Mutating a minibinder against a coagulation factor 5/8 type-like protein

The surface covered by the binder ran from a helix bearing neighbouring aspartates, across loops presenting a tyrosine and the C-terminal isoleucine, to the exposed edge of a β-strand. It belonged to a coagulation factor 5/8 type-like protein from Myxococcaceae. The binder was a 68-residue miniprotein with three strands and a helix. All structures and outcomes described here were computed, and none was measured in an assay.

Target sequence: MSLLHDFLLREEGTHRYEDHRAWMNAPQALHLHDDVVQYLNDTLLWIPALNPATRKCPMEPVQGLCHYGPTIINRSGGRIAAQIFQHWADLFACGPEQMVLTGGWCTEPDGRQHYNKLEVQRDPLVSTLRTLATWARQAEAGSHFIYHWGI

Starting binder sequence: GEKRERRLYIPAEDLKDVDTEDLKEIEEFAKELLKEFGIEKVEVTHIAKMTTPSGELLRARVDVIIEN

Modelled complex:
């Protein structure tokens, strides 16, 4: 089961909507599993961001990655995003090569309860987070933005 | 079309008008949400509820298959 969030670095001034399917499989795109994004989510909510696909035509300010559809991290959120991605990369780098992340408490329809579990490979995860931190620093500089898509 | 699996984490504040004890209502909410993004061929395959230890709903986890 492959459930991914997609990220791309874009220069400021480029078109900010409706190209997701054209770029989601591009070799320069980065991907994080949905369960990883959920694992980080409370800290991601600290990042100021923009939702270009809201029901309102102008971009709507939001906090963190939108649960569905696109998110833009630009100059206003770049510094915080860079710190958060870098700190998570450094923390996961302390772990074993193969990690099991414990997610939230879940109740199945039949009443069974368990913690959600995700097996991850440390080095690809750390590498992706470090690259996202670098992209976030470019967003902080105002030359680029991070374009994210969750569905 | 090609079928793809997706997982939605729907925060509780988005479900405030939904009876979250009724999984069918959560399913319908997820389908309407995906329709807003132009995704109309949706099969909901699984729903789980994520809660605090005291049982307060934090998110609904909804697994779907979408087809373009």
């Amino acid at each position: 089961m492959s459930l991914l969030h997609d990220f791309l670095l874009r220069e400021e001034g480029t078109h900010r909507y409706e190209d997701h399917r054209a770029w989601m499989n591009a070799p320069q795109a980065l991907h994080l599993h949905d369960d990883v994004v959920q694992y980080l989510n409370d800290t991601l909510l600290w990042i100021p961001a923009l939702n270009p696909a809201t029901r309102k035509c102008p971009m709507e300010p939001v906090q963190g990655l939108c649960h569905y559809g696109p998110t833009i991290i630009n100059r206003s959120g770049g510094r915080i995003a860079a710190q958060i991605f870098q700190h998570w990369a450094d923390l996961f780098a302390c772990g074993p090569e193969q990690m099991v992340l414990t997610g939230g408490w879940c109740t199945e329809p039949d009443g069974r309860q368990h913690y959600n579990k995700l097996e991850v490979q440390r080095d690809p995860l750390v590498s992706t987070l470090r690259t996202l931190a670098t992209w976030a620093r470019q967003a902080e500089a105002g030359s680029h933005f991070i374009y994210h898509w969750g569905i | 079309g090609e079928k793809r699996e997706r997982r939605l984490y729907i925060p509780a504040e988005d479900l405030k008008d939904v009876d979250t004890e009724d999984l069918k209502e959560i399913e319908e909410f997820a389908k309407e949400l995906l329709k807003e993004f132009g995704i109309e061929k949706v099969e909901v395959t699984h729903i789980a509820k994520m809660t605090t230890p005291s049982g307060e709903l934090l998110r609904a986890r909804v697994d779907v298959i979408i087809e373009n």

In the starting model, Arg7 and Tyr9 of the binder's first strand met target Asp34 and Asp35. The binder's helix laid Leu33 and Phe37 against target Tyr68, and Leu34 against target Ile151. In its second strand, Lys49 and Thr51 formed backbone hydrogen bonds with target Thr107 and Trp105, respectively. Each new design was made from, and compared with, the current lead, meaning the best design up to that point.

The first design combined Leu8His and Leu23Gln, and the pair was expected to hurt binding. Leu8, in the binder's first strand, had rested against target Ile151, and Leu23, in the helix, against target Pro109. The variant could not be placed reliably on the target. Both mutations put polar groups at hydrophobic contacts, a plausible cost, although their separate effects were unknown.

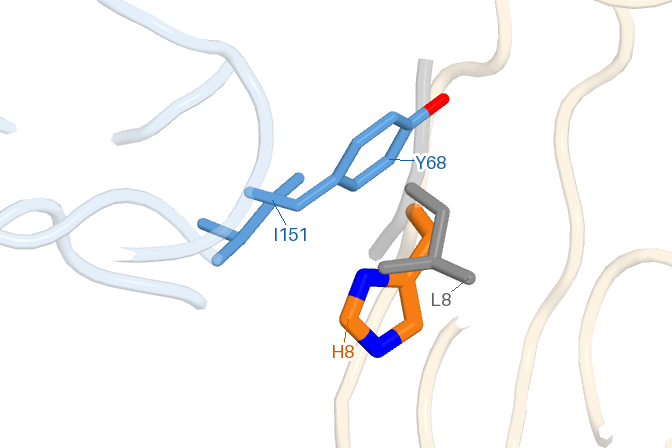
Leu8His beside target Tyr68 and Ile151, with the old side chain in gray, the new one in orange and target residues in blue. Each close-up shows one of several predicted models, with close polar atoms joined by dashes; a bond that most other predictions lack is treated as absent in the text.

Ile39Ala, in the loop after the binder's helix, was expected to make little difference. Isoleucine had only grazed target Ile151, and alanine made no consistent contact, while binder Arg6 gained a hydrogen bond to the backbone of target Leu4. The larger side chain appeared dispensable in this setting, but removing it brought no clear benefit, and the starting design remained the current lead.

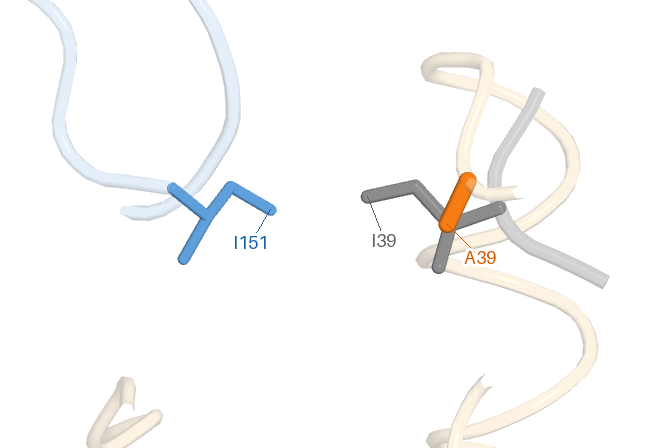
Ile39Ala, shown with target Ile151.

In the second strand, Lys49Phe was expected neither to help nor to hurt. The hydrogen bond to target Thr107 survived, as suited a bond made between backbones, but the ring found no packing partner. Elsewhere, binder Arg6 lost contact with target Ile151, and binder Glu36 lost its salt bridge to target Arg55. The mutation was not kept.

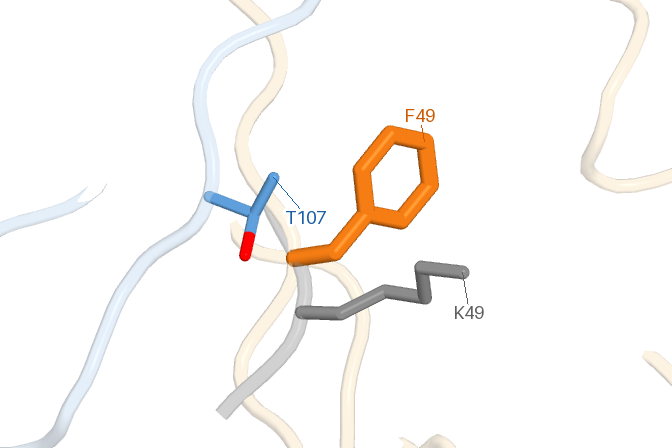
Lys49Phe, shown with target Thr107.

Lys49Asn, at the same position, left expected binding about the same and was also set aside. The short, neutral amide preserved the backbone bond to target Thr107. Together with the phenylalanine result, this suggested that the strand pairing did not depend on lysine's charge or length.

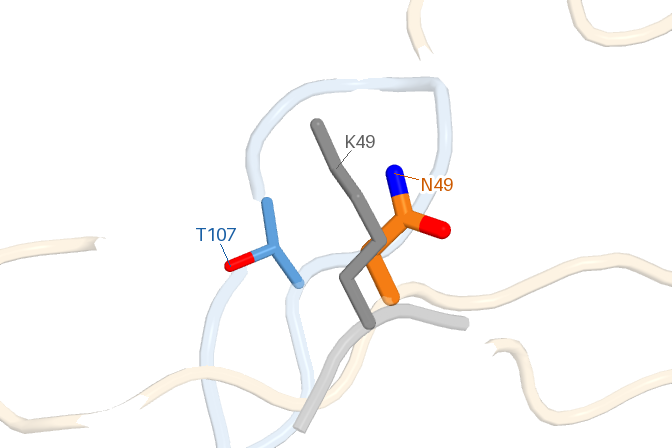
Lys49Asn beside target Thr107.

Asp22Asn and His46Tyr were introduced together and were expected to hurt. Asp22, in a binder loop, had no lasting contact with the target, whereas His46, in the second strand, had hydrogen-bonded to target Glu108 and lain against it and Pro109. No dependable model of the new complex emerged. The longer tyrosine may have been unable to reproduce the histidine's bond, but an effect of removing the loop's charge could not be excluded.

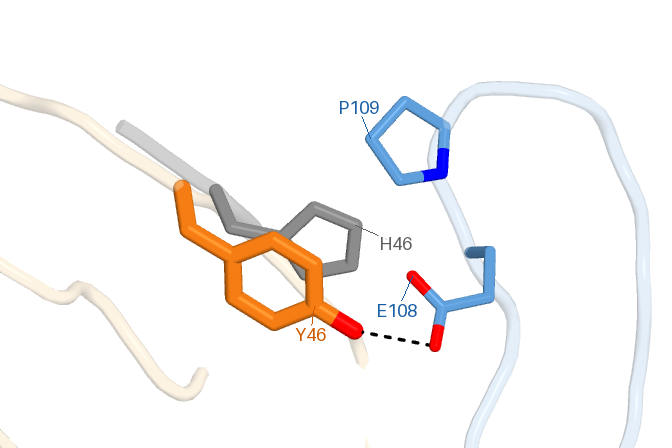
His46Tyr with target Glu108 and Pro109.

The helix mutation Leu33Asn was expected to hurt as well. Leucine had presented a nonpolar surface to the ring of target Tyr68, and with asparagine the binder's position became uncertain. An amide is similar to leucine in size but costly to withdraw from water, so it was probably a poorer partner for the ring. Asparagine is also less favorable in helices.

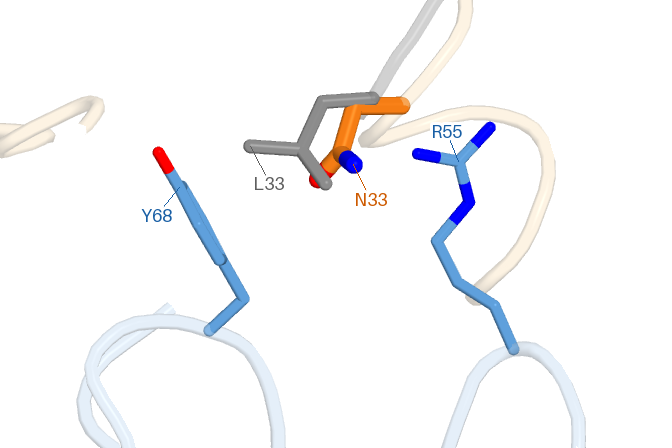
Leu33Asn with target Arg55 and Tyr68.

Tyr9Asn, in the first strand, was expected to help greatly. Tyrosine had lain against target Asp34 and Gln38 and hydrogen-bonded to Asp35, whereas asparagine hydrogen-bonded to Asp34. Other binder residues gained contacts too: Arg7 formed a salt bridge with target Asp34, Pro11 reached target Tyr68, and Met50 met target Cys106. A reasonable inference was that the smaller side chain still offered the acidic helix a hydrogen-bond donor while letting the surrounding interface fit more closely. This design became the current lead, and Asn9 was carried forward.

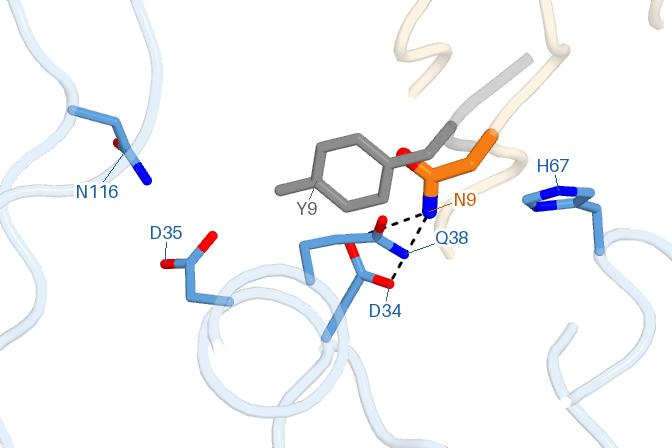
Tyr9Asn among target Asp34, Asp35, Gln38, His67 and Asn116.

On this background, Ile10Arg with Pro11Asn was expected to hurt severely. Both first-strand residues had touched target Tyr68, and Pro11 had also touched His67. The prediction gave no trustworthy arrangement for the variant. Replacing compact nonpolar side chains with a charged and a polar one probably spoiled the packing around these rings, though neither mutation could be blamed alone.

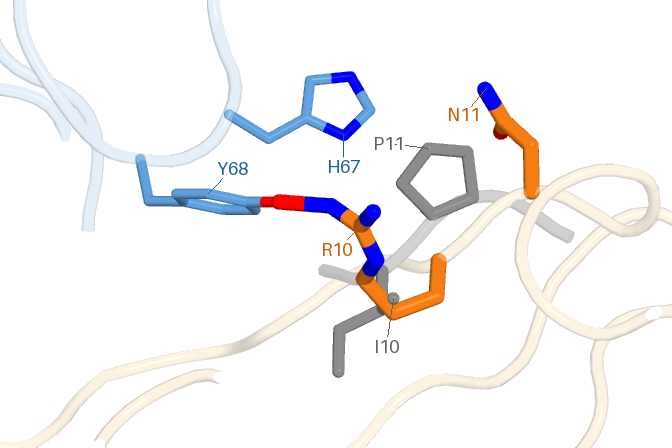
Ile10Arg and Pro11Asn with target His67 and Tyr68.

Asp14Tyr, in the loop following the first strand, was expected to hurt a great deal. Aspartate had both contacted and hydrogen-bonded to target Tyr68, and its replacement left the binding geometry unresolved. A carboxylate is a good acceptor for a tyrosine hydroxyl, and a bulky ring presumably could not offer an acceptor in the same place.

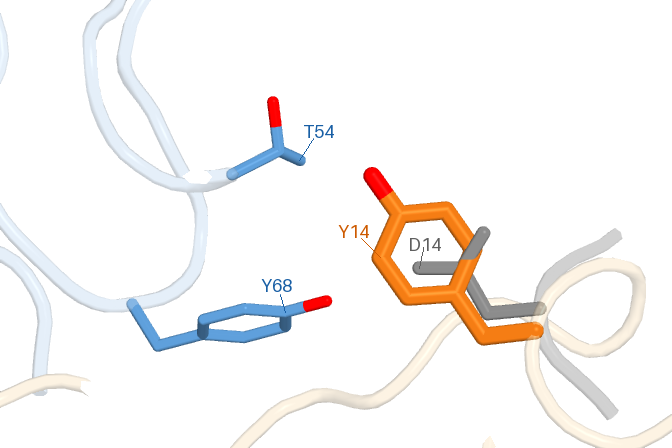
Asp14Tyr near target Thr54 and Tyr68.

The next design carried His46Leu, which was expected to hurt badly. In the current lead, histidine hydrogen-bonded to target Glu108 and leaned on Pro109. Leucine could in principle cover a proline, but its side chain cannot bond to a glutamate, and no convincing complex was obtained. This single mutation suggested that a well-placed donor mattered here, consistent with the earlier design containing His46Tyr.

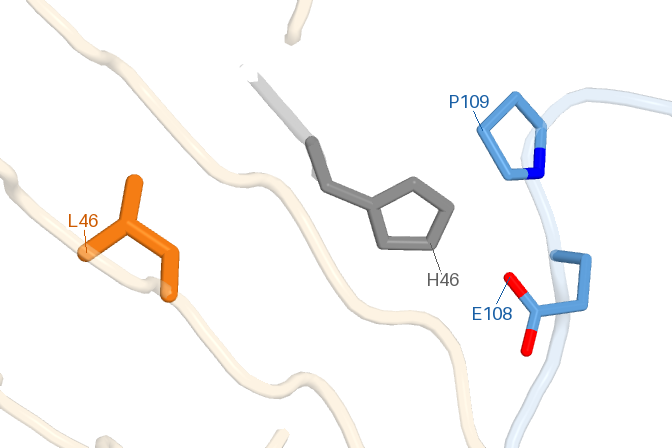
His46Leu, with the variant laid onto the earlier design's pose, beside target Glu108 and Pro109.

Arg7Lys and Asn9Glu, both in the first strand, were together expected to hurt substantially. Arg7 had formed salt bridges with target Asp34 and Asp35 and touched Leu3, while Asn9 had bonded to Asp34. The new contacts could not be determined. Glutamate probably brought a repelling charge to the acidic helix, and lysine, though positive, lacked arginine's broad guanidinium group for spanning adjacent carboxylates. Either change, or both, could have been responsible.

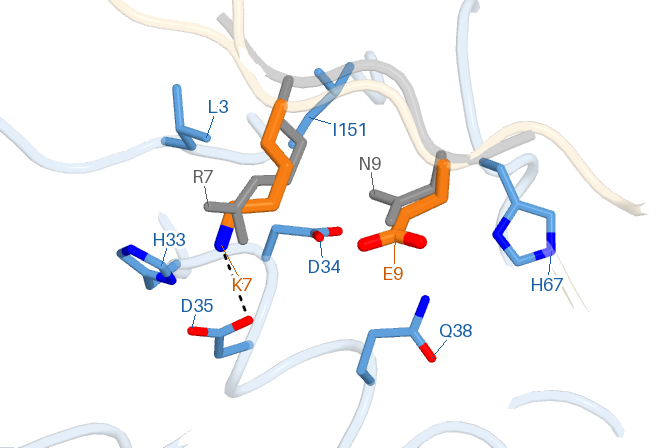
Arg7Lys and Asn9Glu amid target residues including Leu3, Asp34, Asp35 and Gln38.

The loop mutation Ile39Ser was expected to hurt markedly. Isoleucine had made only glancing contact with target Ile151, and the serine variant had no well-defined placement, so the contacts did not explain the size of the effect. Since alanine had been tolerated, the polarity of serine may have disturbed the binder's own packing. The comparison was imperfect, however, because alanine had been tried before Tyr9Asn was adopted.

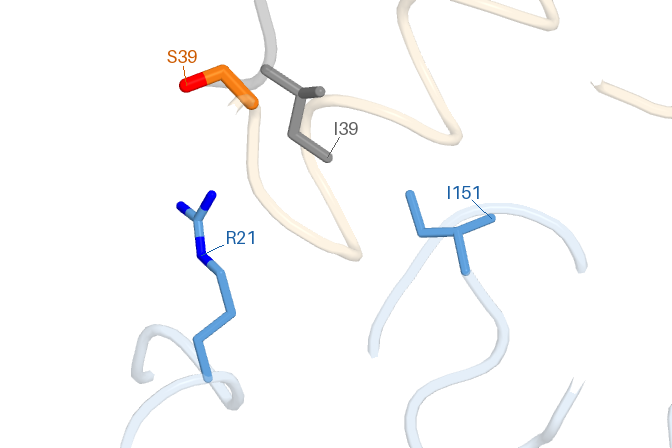
Ile39Ser, with the variant superimposed on the earlier design's pose, near target Arg21 and Ile151.

Back in the helix, Leu33Phe was expected to hurt. Phenylalanine kept leucine's contact with target Tyr68 and extended to Gly69 and Ile151. Binder Asn9, Phe29 and Glu36 also gained contacts with target His67, Tyr68 and Thr54, respectively. However, binder Phe37 lost its packing against target Tyr68, and binder Arg59 parted from target Gln38. The larger ring may have won its contacts by displacing more useful ones. With asparagine also disfavored, the position seemed to suit a nonpolar side chain of moderate size.

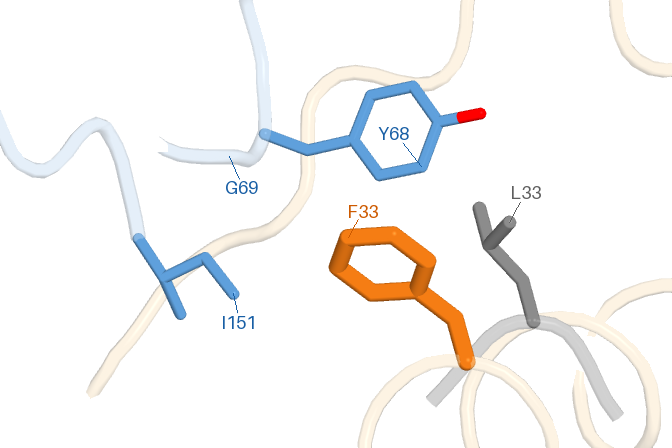
Leu33Phe with target Tyr68, Gly69 and Ile151.

A design pairing Pro11Arg with Leu23Ile was expected to hurt binding sharply. Binder Pro11 had sat against target His67 and Tyr68, and binder Leu23 against target Pro109, but the variant could not be positioned with any certainty. Exchanging a small, rigid ring for a long cation was the more drastic change, although β-branched isoleucine can also unsettle a helix. Their effects were not separated, and the Tyr9Asn design stayed the current lead.

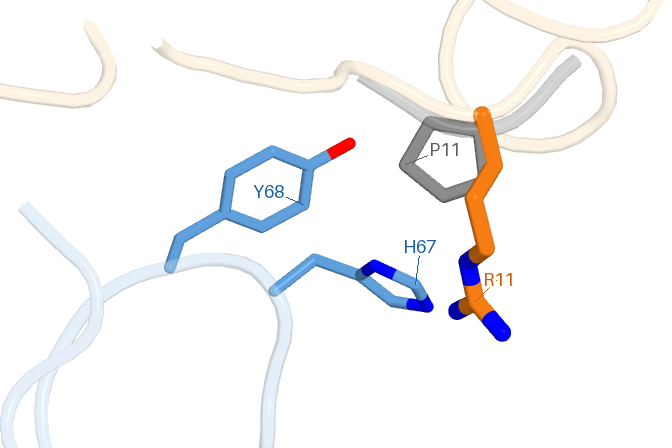
Pro11Arg beside target His67 and Tyr68.

Glu2Lys and Lys49Trp were made together and were expected to help. Position 2, in the binder's first strand, had no persistent target contact before or after. Trp49 retained the backbone bond to target Thr107 and added packing against Thr107, Glu108 and Pro109, while binder His46 gave up its contact with Pro109. The broad indole apparently covered surface that lysine, asparagine and phenylalanine had not. That made it the likelier source of the gain, but a longer-range effect of the charge reversal at position 2 remained possible. Both mutations joined Asn9 in the current lead.

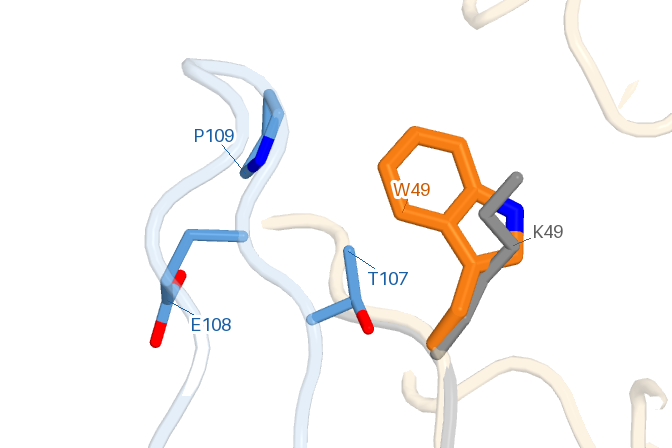
Lys49Trp with target Thr107, Glu108 and Pro109.

Thr52Ile, in the loop after the second strand, was expected to hurt and was not adopted. Both side chains merely brushed target Trp105, so the contacts offered no explanation. The threonine hydroxyl may have supported the shape of the binder's loop.

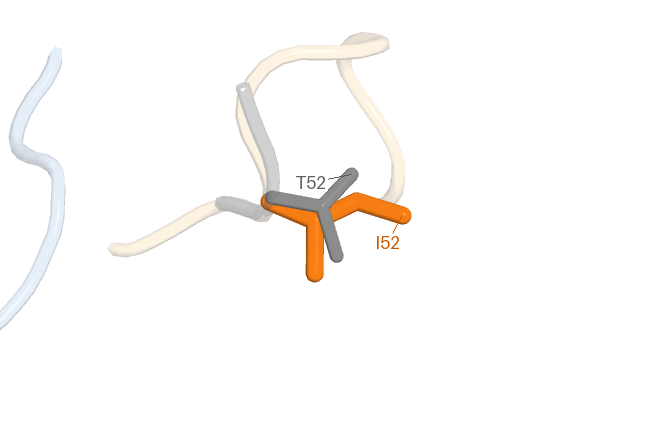
Thr52Ile, with no target residue close enough to be drawn.

With Arg4Leu, in the first strand, binding was expected to stay about the same. Leucine lay against target Met24 as arginine had, suggesting that this contact needed hydrocarbon more than charge. Binder Gly38 gained a backbone hydrogen bond to target Arg21, while binder Arg6 lost its bond to the backbone of target Ile151. The current lead was retained.

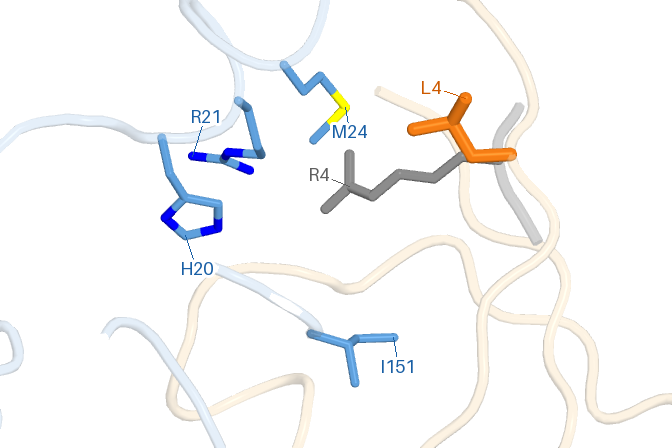
Arg4Leu among target His20, Arg21, Met24 and Ile151.

The best design overall therefore carried Glu2Lys, Tyr9Asn and Lys49Trp. It was predicted to bind far better than the starting design, and its interface was modelled with confidence.

Final binder sequence: GKKRERRLNIPAEDLKDVDTEDLKEIEEFAKELLKEFGIEKVEVTHIAWMTTPSGELLRARVDVIIEN

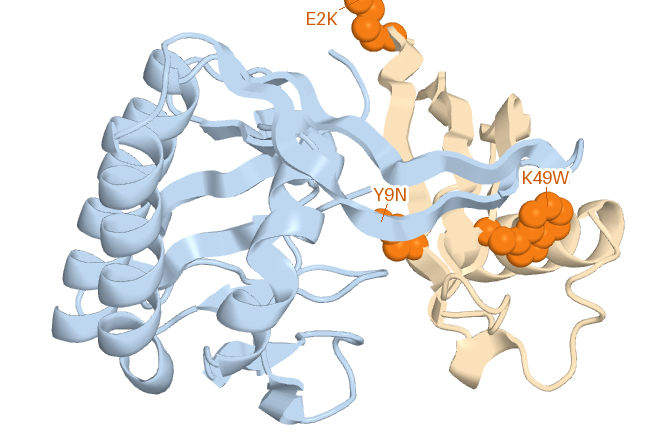
The whole final complex, with the target in pale blue, the binder in pale orange and the side chains that differ from the start as orange spheres.

At the target's acidic helix, the predictions favored a small, neutral hydrogen-bond donor at binder position 9, beside an arginine at position 7 that bridged target Asp34 and Asp35. Tyrosine at position 9 was much less suitable, as was glutamate there combined with lysine at position 7. Around target Tyr68, they favored keeping the binder's nonpolar Leu8, Ile10, Pro11, Leu33 and Phe37, with Asp14 as a hydrogen-bond partner. The evidence was direct for Asp14 and Leu33, came from paired mutations for Leu8, Ile10 and Pro11, and rested on modelled contacts alone for Phe37.

Along the target's strand edge, the predictions favored backbone pairing through binder positions 49 and 51, histidine at 46 to bond with target Glu108, and tryptophan at 49, tested only alongside Lys2, to cover target Thr107 through Pro109. They argued against polar replacements at the hydrophobic contacts, aromatic bulk at binder positions 14 and 33, and leucine at 46. Serine at 39 and isoleucine at 52 were also disfavored, even though both positions lay at the fringe of the interface.